The surface this binder covers, on a phage tail protein from Blautia, is a patch of strands and adjoining loops where acidic side chains lie among tyrosines and methionines.

Target sequence: MEDWYIADQKGRRSTEFCLYFEGYPSVQTGQKVYQKTTVAGRGDLYEDTGQYGDTVISAVADLNLAGKREDWEDAHFAAREFLKGCRKLYFCDSYGVFYKVKTVSLGEVERYSEMAGDFDLKFTCEPGLYLDKGCLEYHPSDLDIKYNPFSESHPIYKITGNGTCTLTVNGRTMKATVGQNLTVDTEKMLAYRKDGTIMNTVVTGDYEDLYLQPGENDIKITSGFTLKVIPNWRRL

The starting design, a helical minibinder of 83 residues: GLNLEGLTPREKRRAYKRALYEARSVEEVRELLEEMKRVFKGEQIGNARKTVRPELFSPEEWREIERLFEEAYEEQLERERRQ

Folding the sequences together gives this model.
Amino acid sequence: MEDWYIADQKGRRSTEFCLYFEGYPSVQTGQKVYQKTTVAGRGDLYEDTGQYGDTVISAVADLNLAGKREDWEDAHFAAREFLKGCRKLYFCDSYGVFYKVKTVSLGEVERYSEMAGDFDLKFTCEPGLYLDKGCLEYHPSDLDIKYNPFSESHPIYKITGNGTCTLTVNGRTMKATVGQNLTVDTEKMLAYRKDGTIMNTVVTGDYEDLYLQPGENDIKITSGFTLKVIPNWRRL
Amino acid sequence: GLNLEGLTPREKRRAYKRALYEARSVEEVRELLEEMKRVFKGEQIGNARKTVRPELFSPEEWREIERLFEEAYEEQLERERRQ
Repeated sequence: MEDWYIADQKGRRSTEFCLYFEGYPSVQTGQKVYQKTTVAGRGDLYEDTGQYGDTVISAVADLNLAGKREDWEDAHFAAREFLKGCRKLYFCDSYGVFYKVKTVSLGEVERYSEMAGDFDLKFTCEPGLYLDKGCLEYHPSDLDIKYNPFSESHPIYKITGNGTCTLTVNGRTMKATVGQNLTVDTEKMLAYRKDGTIMNTVVTGDYEDLYLQPGENDIKITSGFTLKVIPNWRRL
Repeated sequence: GLNLEGLTPREKRRAYKRALYEARSVEEVRELLEEMKRVFKGEQIGNARKTVRPELFSPEEWREIERLFEEAYEEQLERERRQ
């Protein structure tokens, strides 16, 4: 029998931090969010908001130093820092996919020996299961970006050029005034420069119009500008 | 045997893991594993093995302990598949 483990964005495994699991984590997949209205004589009416709730991953983790000669407080601190710093959560038996971590909740450690204790662990994550290949930069002409075999994704567009451009996705548009570079992040609904300067006022349009739908997508930009797309492929 | 009265399932698992940490003989480990089958799923038995201190046992004794854990692990997985 081999240890089941998680890994972070750096490929570091939970077992490197003396962390083990009491069984598999539970995964509560976020559900589609509806606006509920109660109407007399008709029961409840549901309006689709177009949003999904967070994915919640819960586990009982065991910090166990048996077979190692480490100080408990040093090991506990290292384990907590590993968990708190996790931004991409990988399961050892799920390949090329990850959960995007928003926050982590760490319960109190209930020690049962001088070398071991267990605690509750909860990751609150973005909706859906994200793909590693969705984190790459693509040209809008690449076949891999034109067809989305997954769920609606919220891409990042990286624009290089100077002047006003129009970004067109499936016939819907956003105009942007670009000074050398501009990043349009539809997941965060932010426009910013490489140096981190927020540039929301230089774009006109709705970030939602730039989402990549399941199936075929057409992505165009004004001639004279260079565009790279990070699709953020995901399965809801 | 262990006094488990009033404990939640998770507290019972802690009590067994503590007892495995303190175990000094293969027979103690064997007896604990038989009791643990009532409270632990297969993956939880795999996790619990880590609390036994290998330095307290000869290499031959340790191989037997590993065999006992493997048997208990497989037995619990089989029980779970039948459910």

All structures and binding outcomes here are computed, not measured. The binder meets the target with helices 1, 3 and 4. Each design adds one binder mutation to the current lead, initially the starting design, and is compared with that lead.

Q: In helix 3, Glu43 lies against the target's Tyr24 and hydrogen-bonds to it. How would you describe the impact of glutamate 43 to serine on binding?

A: Negligible, the prediction says, so the mutation is not kept. Serine loses Tyr24 and only grazes the target's Gly23, which suggests that the original contact contributes little.

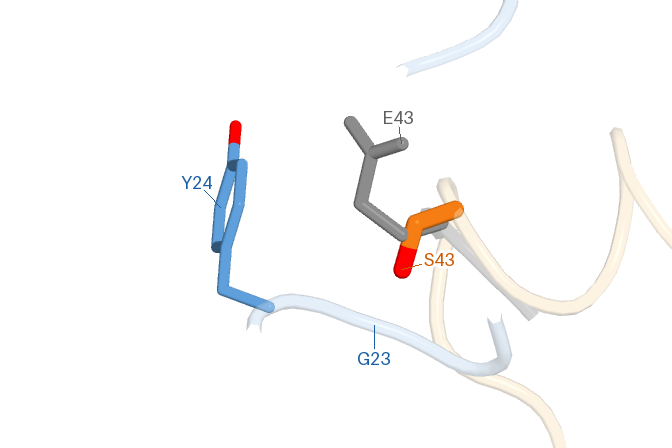
Glutamate 43 to serine, with the old side chain in gray, the new one in orange, and target Gly23 and Tyr24 in blue. Each close-up shows one of several predicted models, with close polar atoms joined by dashes; only those that persist from model to model count as bonds in the text.

Q: Tyr73, in helix 4, rests on the target's Met1. With tyrosine 73 to phenylalanine, does the binder become less sticky?

A: No, it is predicted to be about equally sticky, and the lead stands. The ring still rests on Met1, so the hydroxyl seems dispensable.

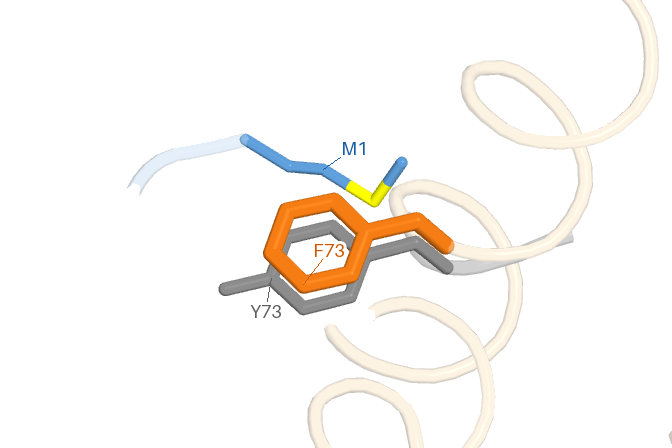
Tyrosine 73 to phenylalanine, beside target Met1.

Q: Nearby, the binder's Glu70 hydrogen-bonds to the backbone of target Met1. How does glutamate 70 to isoleucine change binding?

A: It leaves predicted binding much as it is, and is set aside. Isoleucine's side chain cannot hydrogen-bond and just brushes Met1. A bond to a potentially mobile chain end may be worth little.

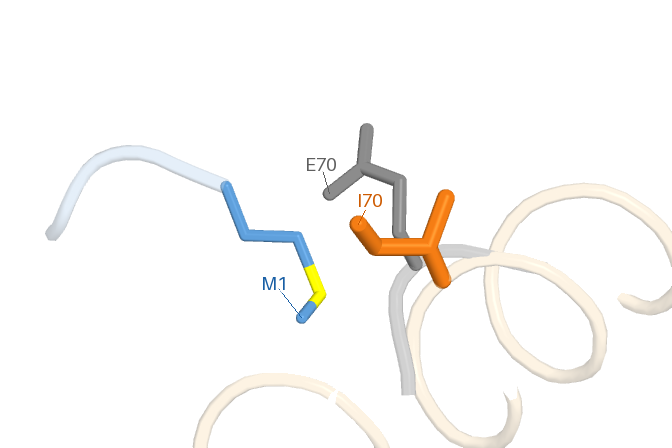
Glutamate 70 to isoleucine, near target Met1.

Q: Arg14, in helix 1, forms a salt bridge with the target's Asp118 and leans on its Glu110 and Tyr112. What impact would you expect from arginine 14 to tyrosine?

A: A strongly negative one, by prediction, so arginine stays. Tyrosine contacts Glu110 and Asp118 and hydrogen-bonds to the latter, but a neutral hydroxyl is probably a poor substitute for a positive charge beside two carboxylates.

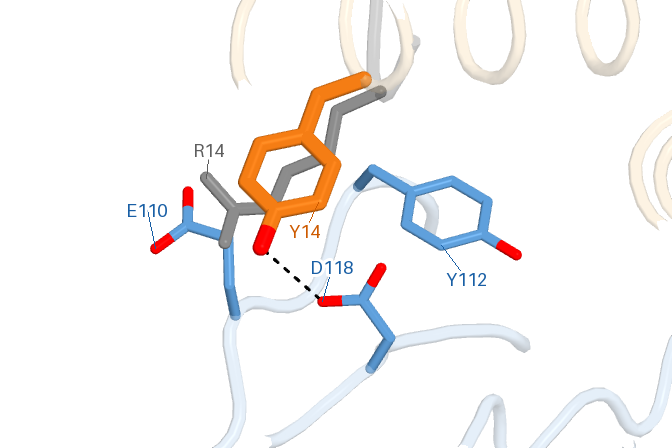
Arginine 14 to tyrosine, with target Glu110, Tyr112 and Asp118.

Q: Thr51, in helix 3, sits against the target's Tyr112. Does threonine 51 to asparagine make the binder less sticky?

A: No, it is predicted to be stickier, and this design becomes the current lead. Asparagine keeps the Tyr112 contact and adds a hydrogen bond to the target's Asn64. Its amide likely reaches a partner that threonine's hydroxyl cannot.

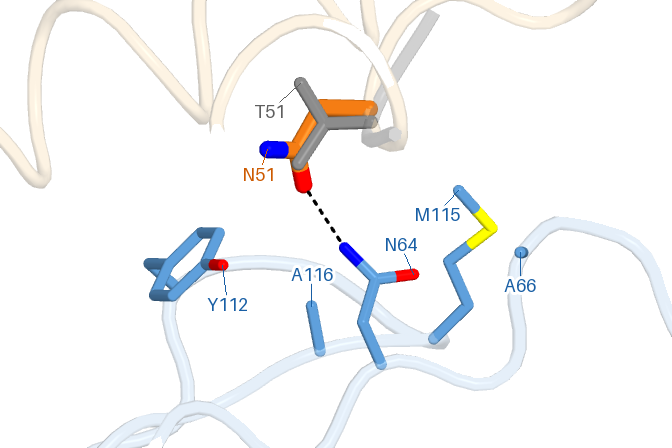
Threonine 51 to asparagine, among target residues including Asn64 and Tyr112.

Q: In this new lead, Glu43 still touches and hydrogen-bonds to target Tyr24. Briefly, what does glutamate 43 to aspartate do to binding?

A: Computed binding hardly moves, and glutamate remains. The shorter acid settles against the target's Gly23 and Tyr24, bonding to the Tyr24 backbone. As with serine, the position appears tolerant.

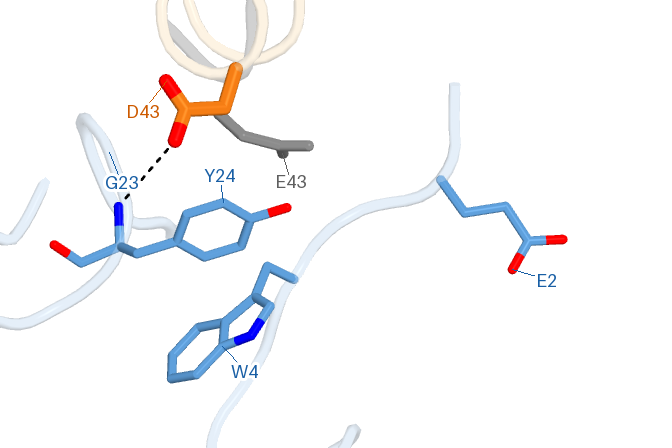
Glutamate 43 to aspartate, with target residues including Gly23 and Tyr24.

Q: The binder's Arg14 still pairs with target Asp118 and contacts Glu110 and Tyr112. How would you judge arginine 14 to tyrosine now that the lead carries Asn51?

A: Strongly negative again in the prediction, and it is dropped. Tyrosine touches all three residues and hydrogen-bonds to Asp118, while binder Arg18 and Glu43 lose their packing against target Ser113 and Tyr24, respectively. The missing charge remains the likeliest cause.

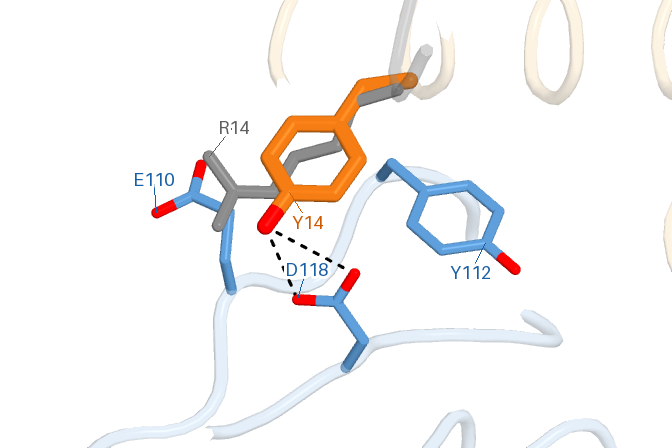
Arginine 14 to tyrosine, alongside target Glu110, Tyr112 and Asp118.

Q: In the current lead, Glu70 only skims target Met1. With glutamate 70 to serine, does the binder lose stickiness?

A: No, modelled stickiness is about equal, and the lead is unchanged. Serine also skims Met1, so there seems to be little at stake here.

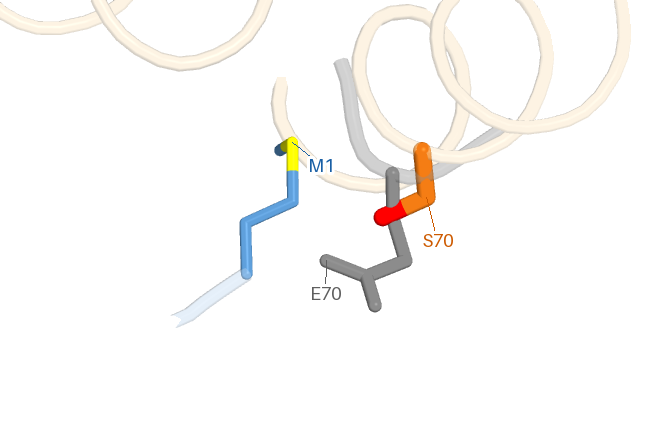
Glutamate 70 to serine, near target Met1.

Q: Arg49, in helix 3, also makes only glancing contact with target Met1. How does arginine 49 to tyrosine change binding?

A: Predicted binding stays about level, so arginine is retained. The ring lies more fully against Met1, but extra packing there apparently earns little.

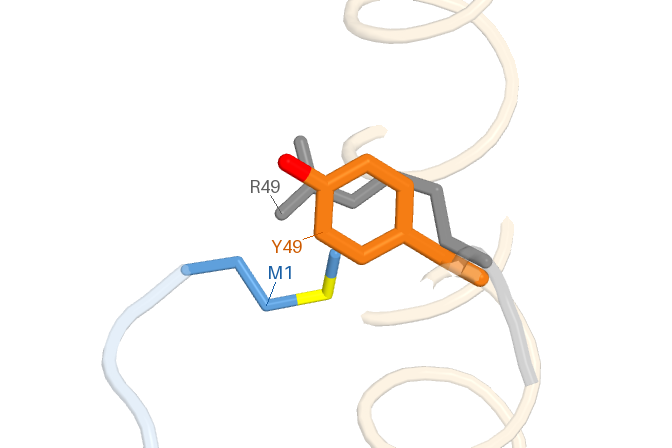
Arginine 49 to tyrosine, beside target Met1.

Q: Lys17, in helix 1, makes salt bridges to the target's Glu22 and Asp62 and lies along its Tyr112. How would you describe the impact of lysine 17 to glutamate?

A: Severely negative, the prediction says, and lysine stays. The model cannot place this binder reliably, so no new contacts can be described. An acid set between two acids would probably be repelled.

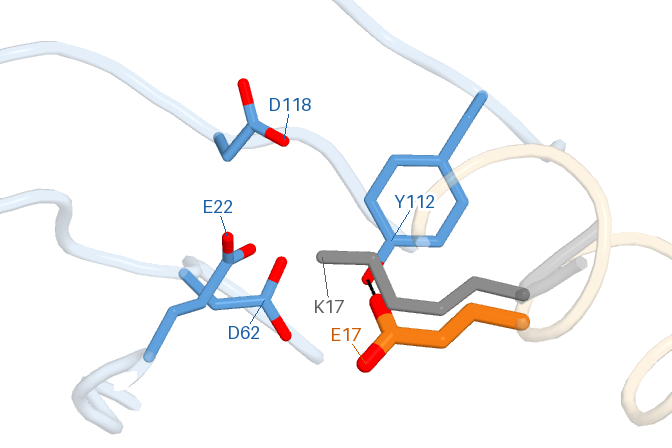
Lysine 17 to glutamate, with target Glu22, Asp62, Tyr112 and Asp118.

Q: Arg63, in helix 4, has no lasting contact with the target. Is the binder less sticky after arginine 63 to alanine?

A: No, it is computed to be about as sticky, and the lead holds. Alanine does not engage the target either, which presumably explains the indifference.

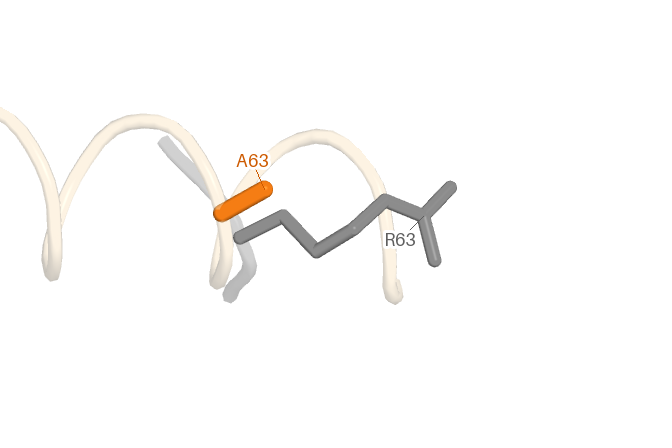
Arginine 63 to alanine, with no target residue near enough to show.

Q: Return to the binder's Arg49 and its light touch on target Met1. In short, how does arginine 49 to valine affect binding?

A: It leaves expected binding roughly as it is, and is not adopted. Valine makes no consistent target contact, so losing Met1 here seems to matter as little as gaining it.

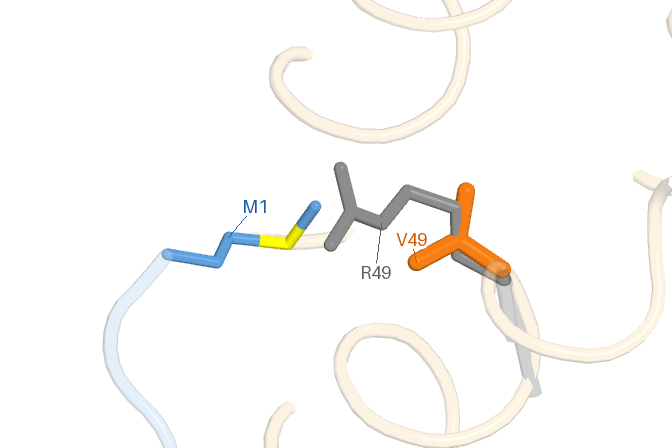
Arginine 49 to valine, near target Met1.

Q: The binder's Lys17 bridges target Glu22 and Asp62 while touching Tyr112. What impact would you expect from lysine 17 to arginine?

A: A negative one, by prediction, so lysine remains. Arginine keeps Glu22 and Tyr112 but pairs with the target's Asp118 in place of Asp62. Charge alone appears insufficient: lysine's compact tip may fit between Glu22 and Asp62 better than a broad guanidinium group does.

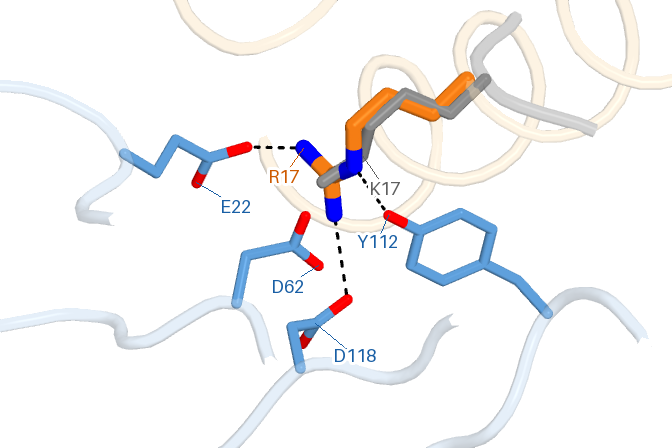
Lysine 17 to arginine, with target Glu22, Asp62, Tyr112 and Asp118.

Q: Lys50, in helix 3, forms a salt bridge with the target's Asp3 and rests on its Tyr20. With lysine 50 to arginine, does the binder become less sticky?

A: No, predicted stickiness is much the same, and the lead stands. Arginine preserves both contacts, probably because it too is long and positive. It also reaches target Asn64, and binder Lys17 gains a salt bridge to target Asp118, without evident benefit.

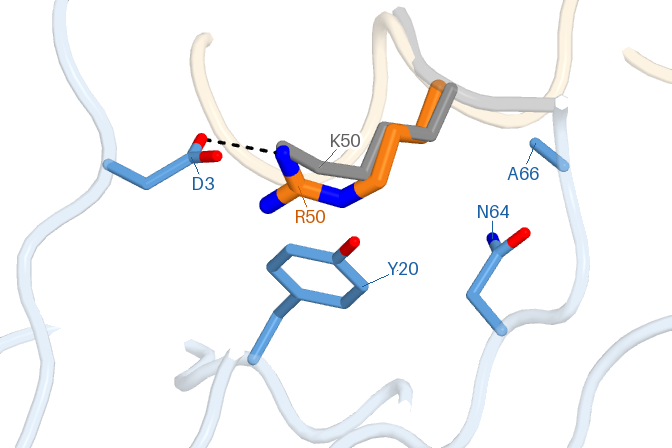
Lysine 50 to arginine, among target Asp3, Tyr20, Asn64 and Ala66.

Q: Starting again from Lys50, with its hold on target Asp3 and Tyr20, how does lysine 50 to threonine change binding?

A: It erodes predicted binding and is discarded. Threonine touches Tyr20 and hydrogen-bonds to target Asn64 but loses Asp3. Elsewhere, binder Asn47 gains contact with target Phe21, and binder Arg18 leaves target Ser113. This short side chain may offer too little packing to repay the lost salt bridge.

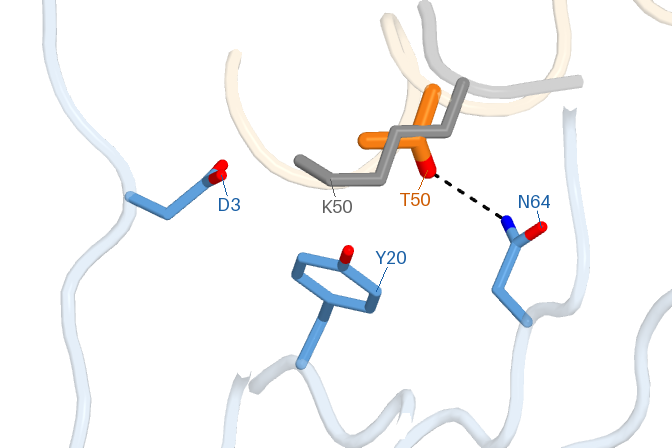
Lysine 50 to threonine, with target Asp3, Tyr20 and Asn64.

Q: Arg10, in helix 1, lies over the target's Val60 and pairs with its Asp118 and Asp120. How would you rate the impact of arginine 10 to phenylalanine?

A: Negative, according to the model, so arginine stays. The ring contacts Val60 and Asp118, but both salt bridges vanish, and binder Arg18 again leaves target Ser113. Nonpolar bulk apparently cannot replace charge here.

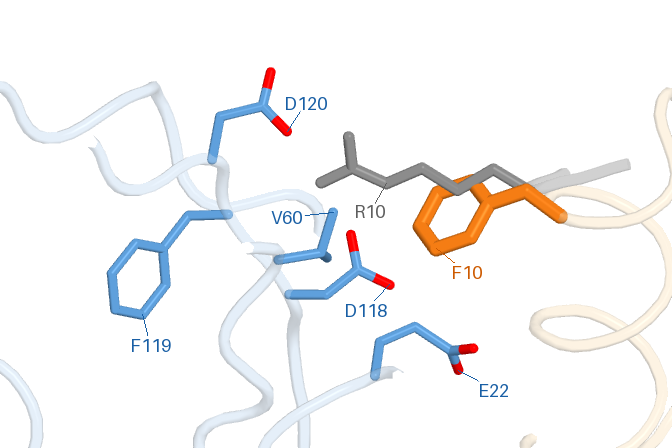
Arginine 10 to phenylalanine, with target residues including Val60, Asp118 and Asp120.

Q: The lead still has Lys50 paired with target Asp3 and resting on Tyr20. Does lysine 50 to leucine make the binder less sticky?

A: No, it is predicted to be stickier, and this design, which retains Asn51, becomes the current lead. Leucine gives up Asp3 and keeps Tyr20. Binder Arg49 now pairs with Asp3, while binder Asn47 and Glu70 settle against target Phe21 and Met1, respectively. Leucine plausibly offers the aromatic ring more nonpolar surface than threonine does, while its neighbor takes over the salt bridge.

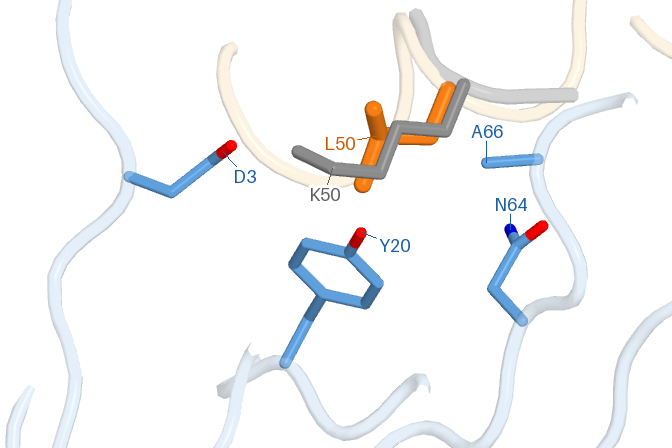
Lysine 50 to leucine, among target Asp3, Tyr20, Asn64 and Ala66.

Q: Leu77, in helix 4, makes no persistent contact with the target. How does leucine 77 to glutamate change binding?

A: It weakens predicted binding, and leucine stays. Glutamate has no regular target contact either, so direct contacts do not explain the result. Binder Glu43 and Gln44 lose target Tyr24 and Glu22, respectively, although binder Tyr21 gains packing with target Glu114 and binder Asn47 bonds to the backbone of target Phe21. Perhaps the new charge shifts how the helices sit together.

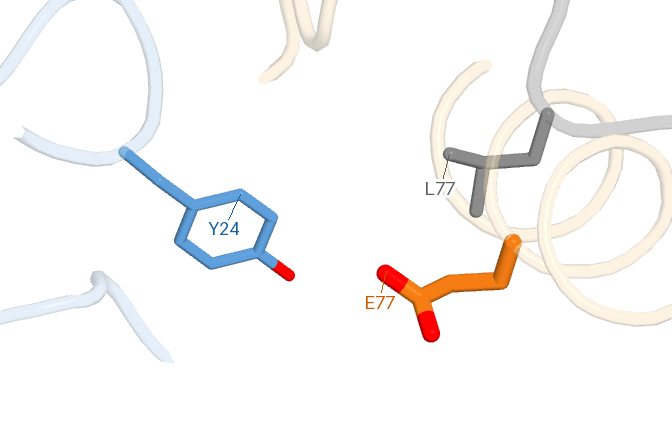
Leucine 77 to glutamate, with target Tyr24.

The best design overall combines threonine 51 to asparagine with lysine 50 to leucine. It is predicted to bind far better than the starting design, with a confidently modelled interface.

Its sequence: GLNLEGLTPREKRRAYKRALYEARSVEEVRELLEEMKRVFKGEQIGNARLNVRPELFSPEEWREIERLFEEAYEEQLERERRQ

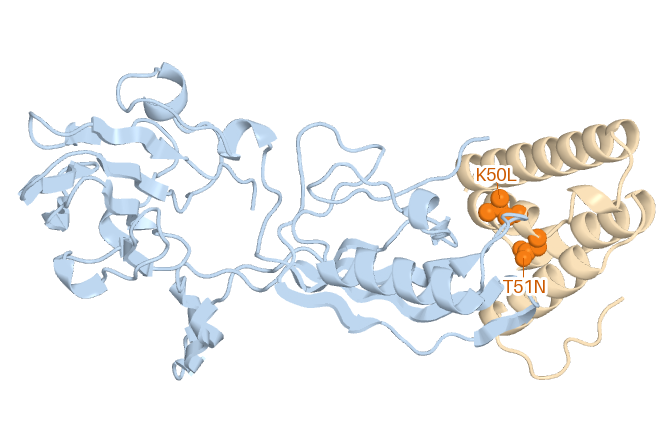
The final complex, with the target in pale blue, the binder in pale orange, and the mutated side chains, Leu50 and Asn51, as orange spheres.

The predictions favor positive charge on helix 1, matched to the target's acids: arginine at binder position 10 for Asp118 and Asp120, arginine at 14 for Asp118, and specifically lysine at 17 for Glu22 and Asp62. On helix 3, they favor leucine at 50 against target Tyr20, and asparagine at 51, which in the final model hydrogen-bonds to both target Asn64 and Tyr112. Binder Arg13, Arg18, Tyr21, Gln44 and Asn47 also line the interface, though no mutation tests them. Positions 43, 49, 63, 70 and 73 tolerate the replacements tried.

The same predictions argue against aromatic rings in place of the arginines at 10 and 14, glutamate or even arginine at 17, a short polar threonine at 50, and an acid in place of Leu77, even though that binder residue lies outside the direct interface.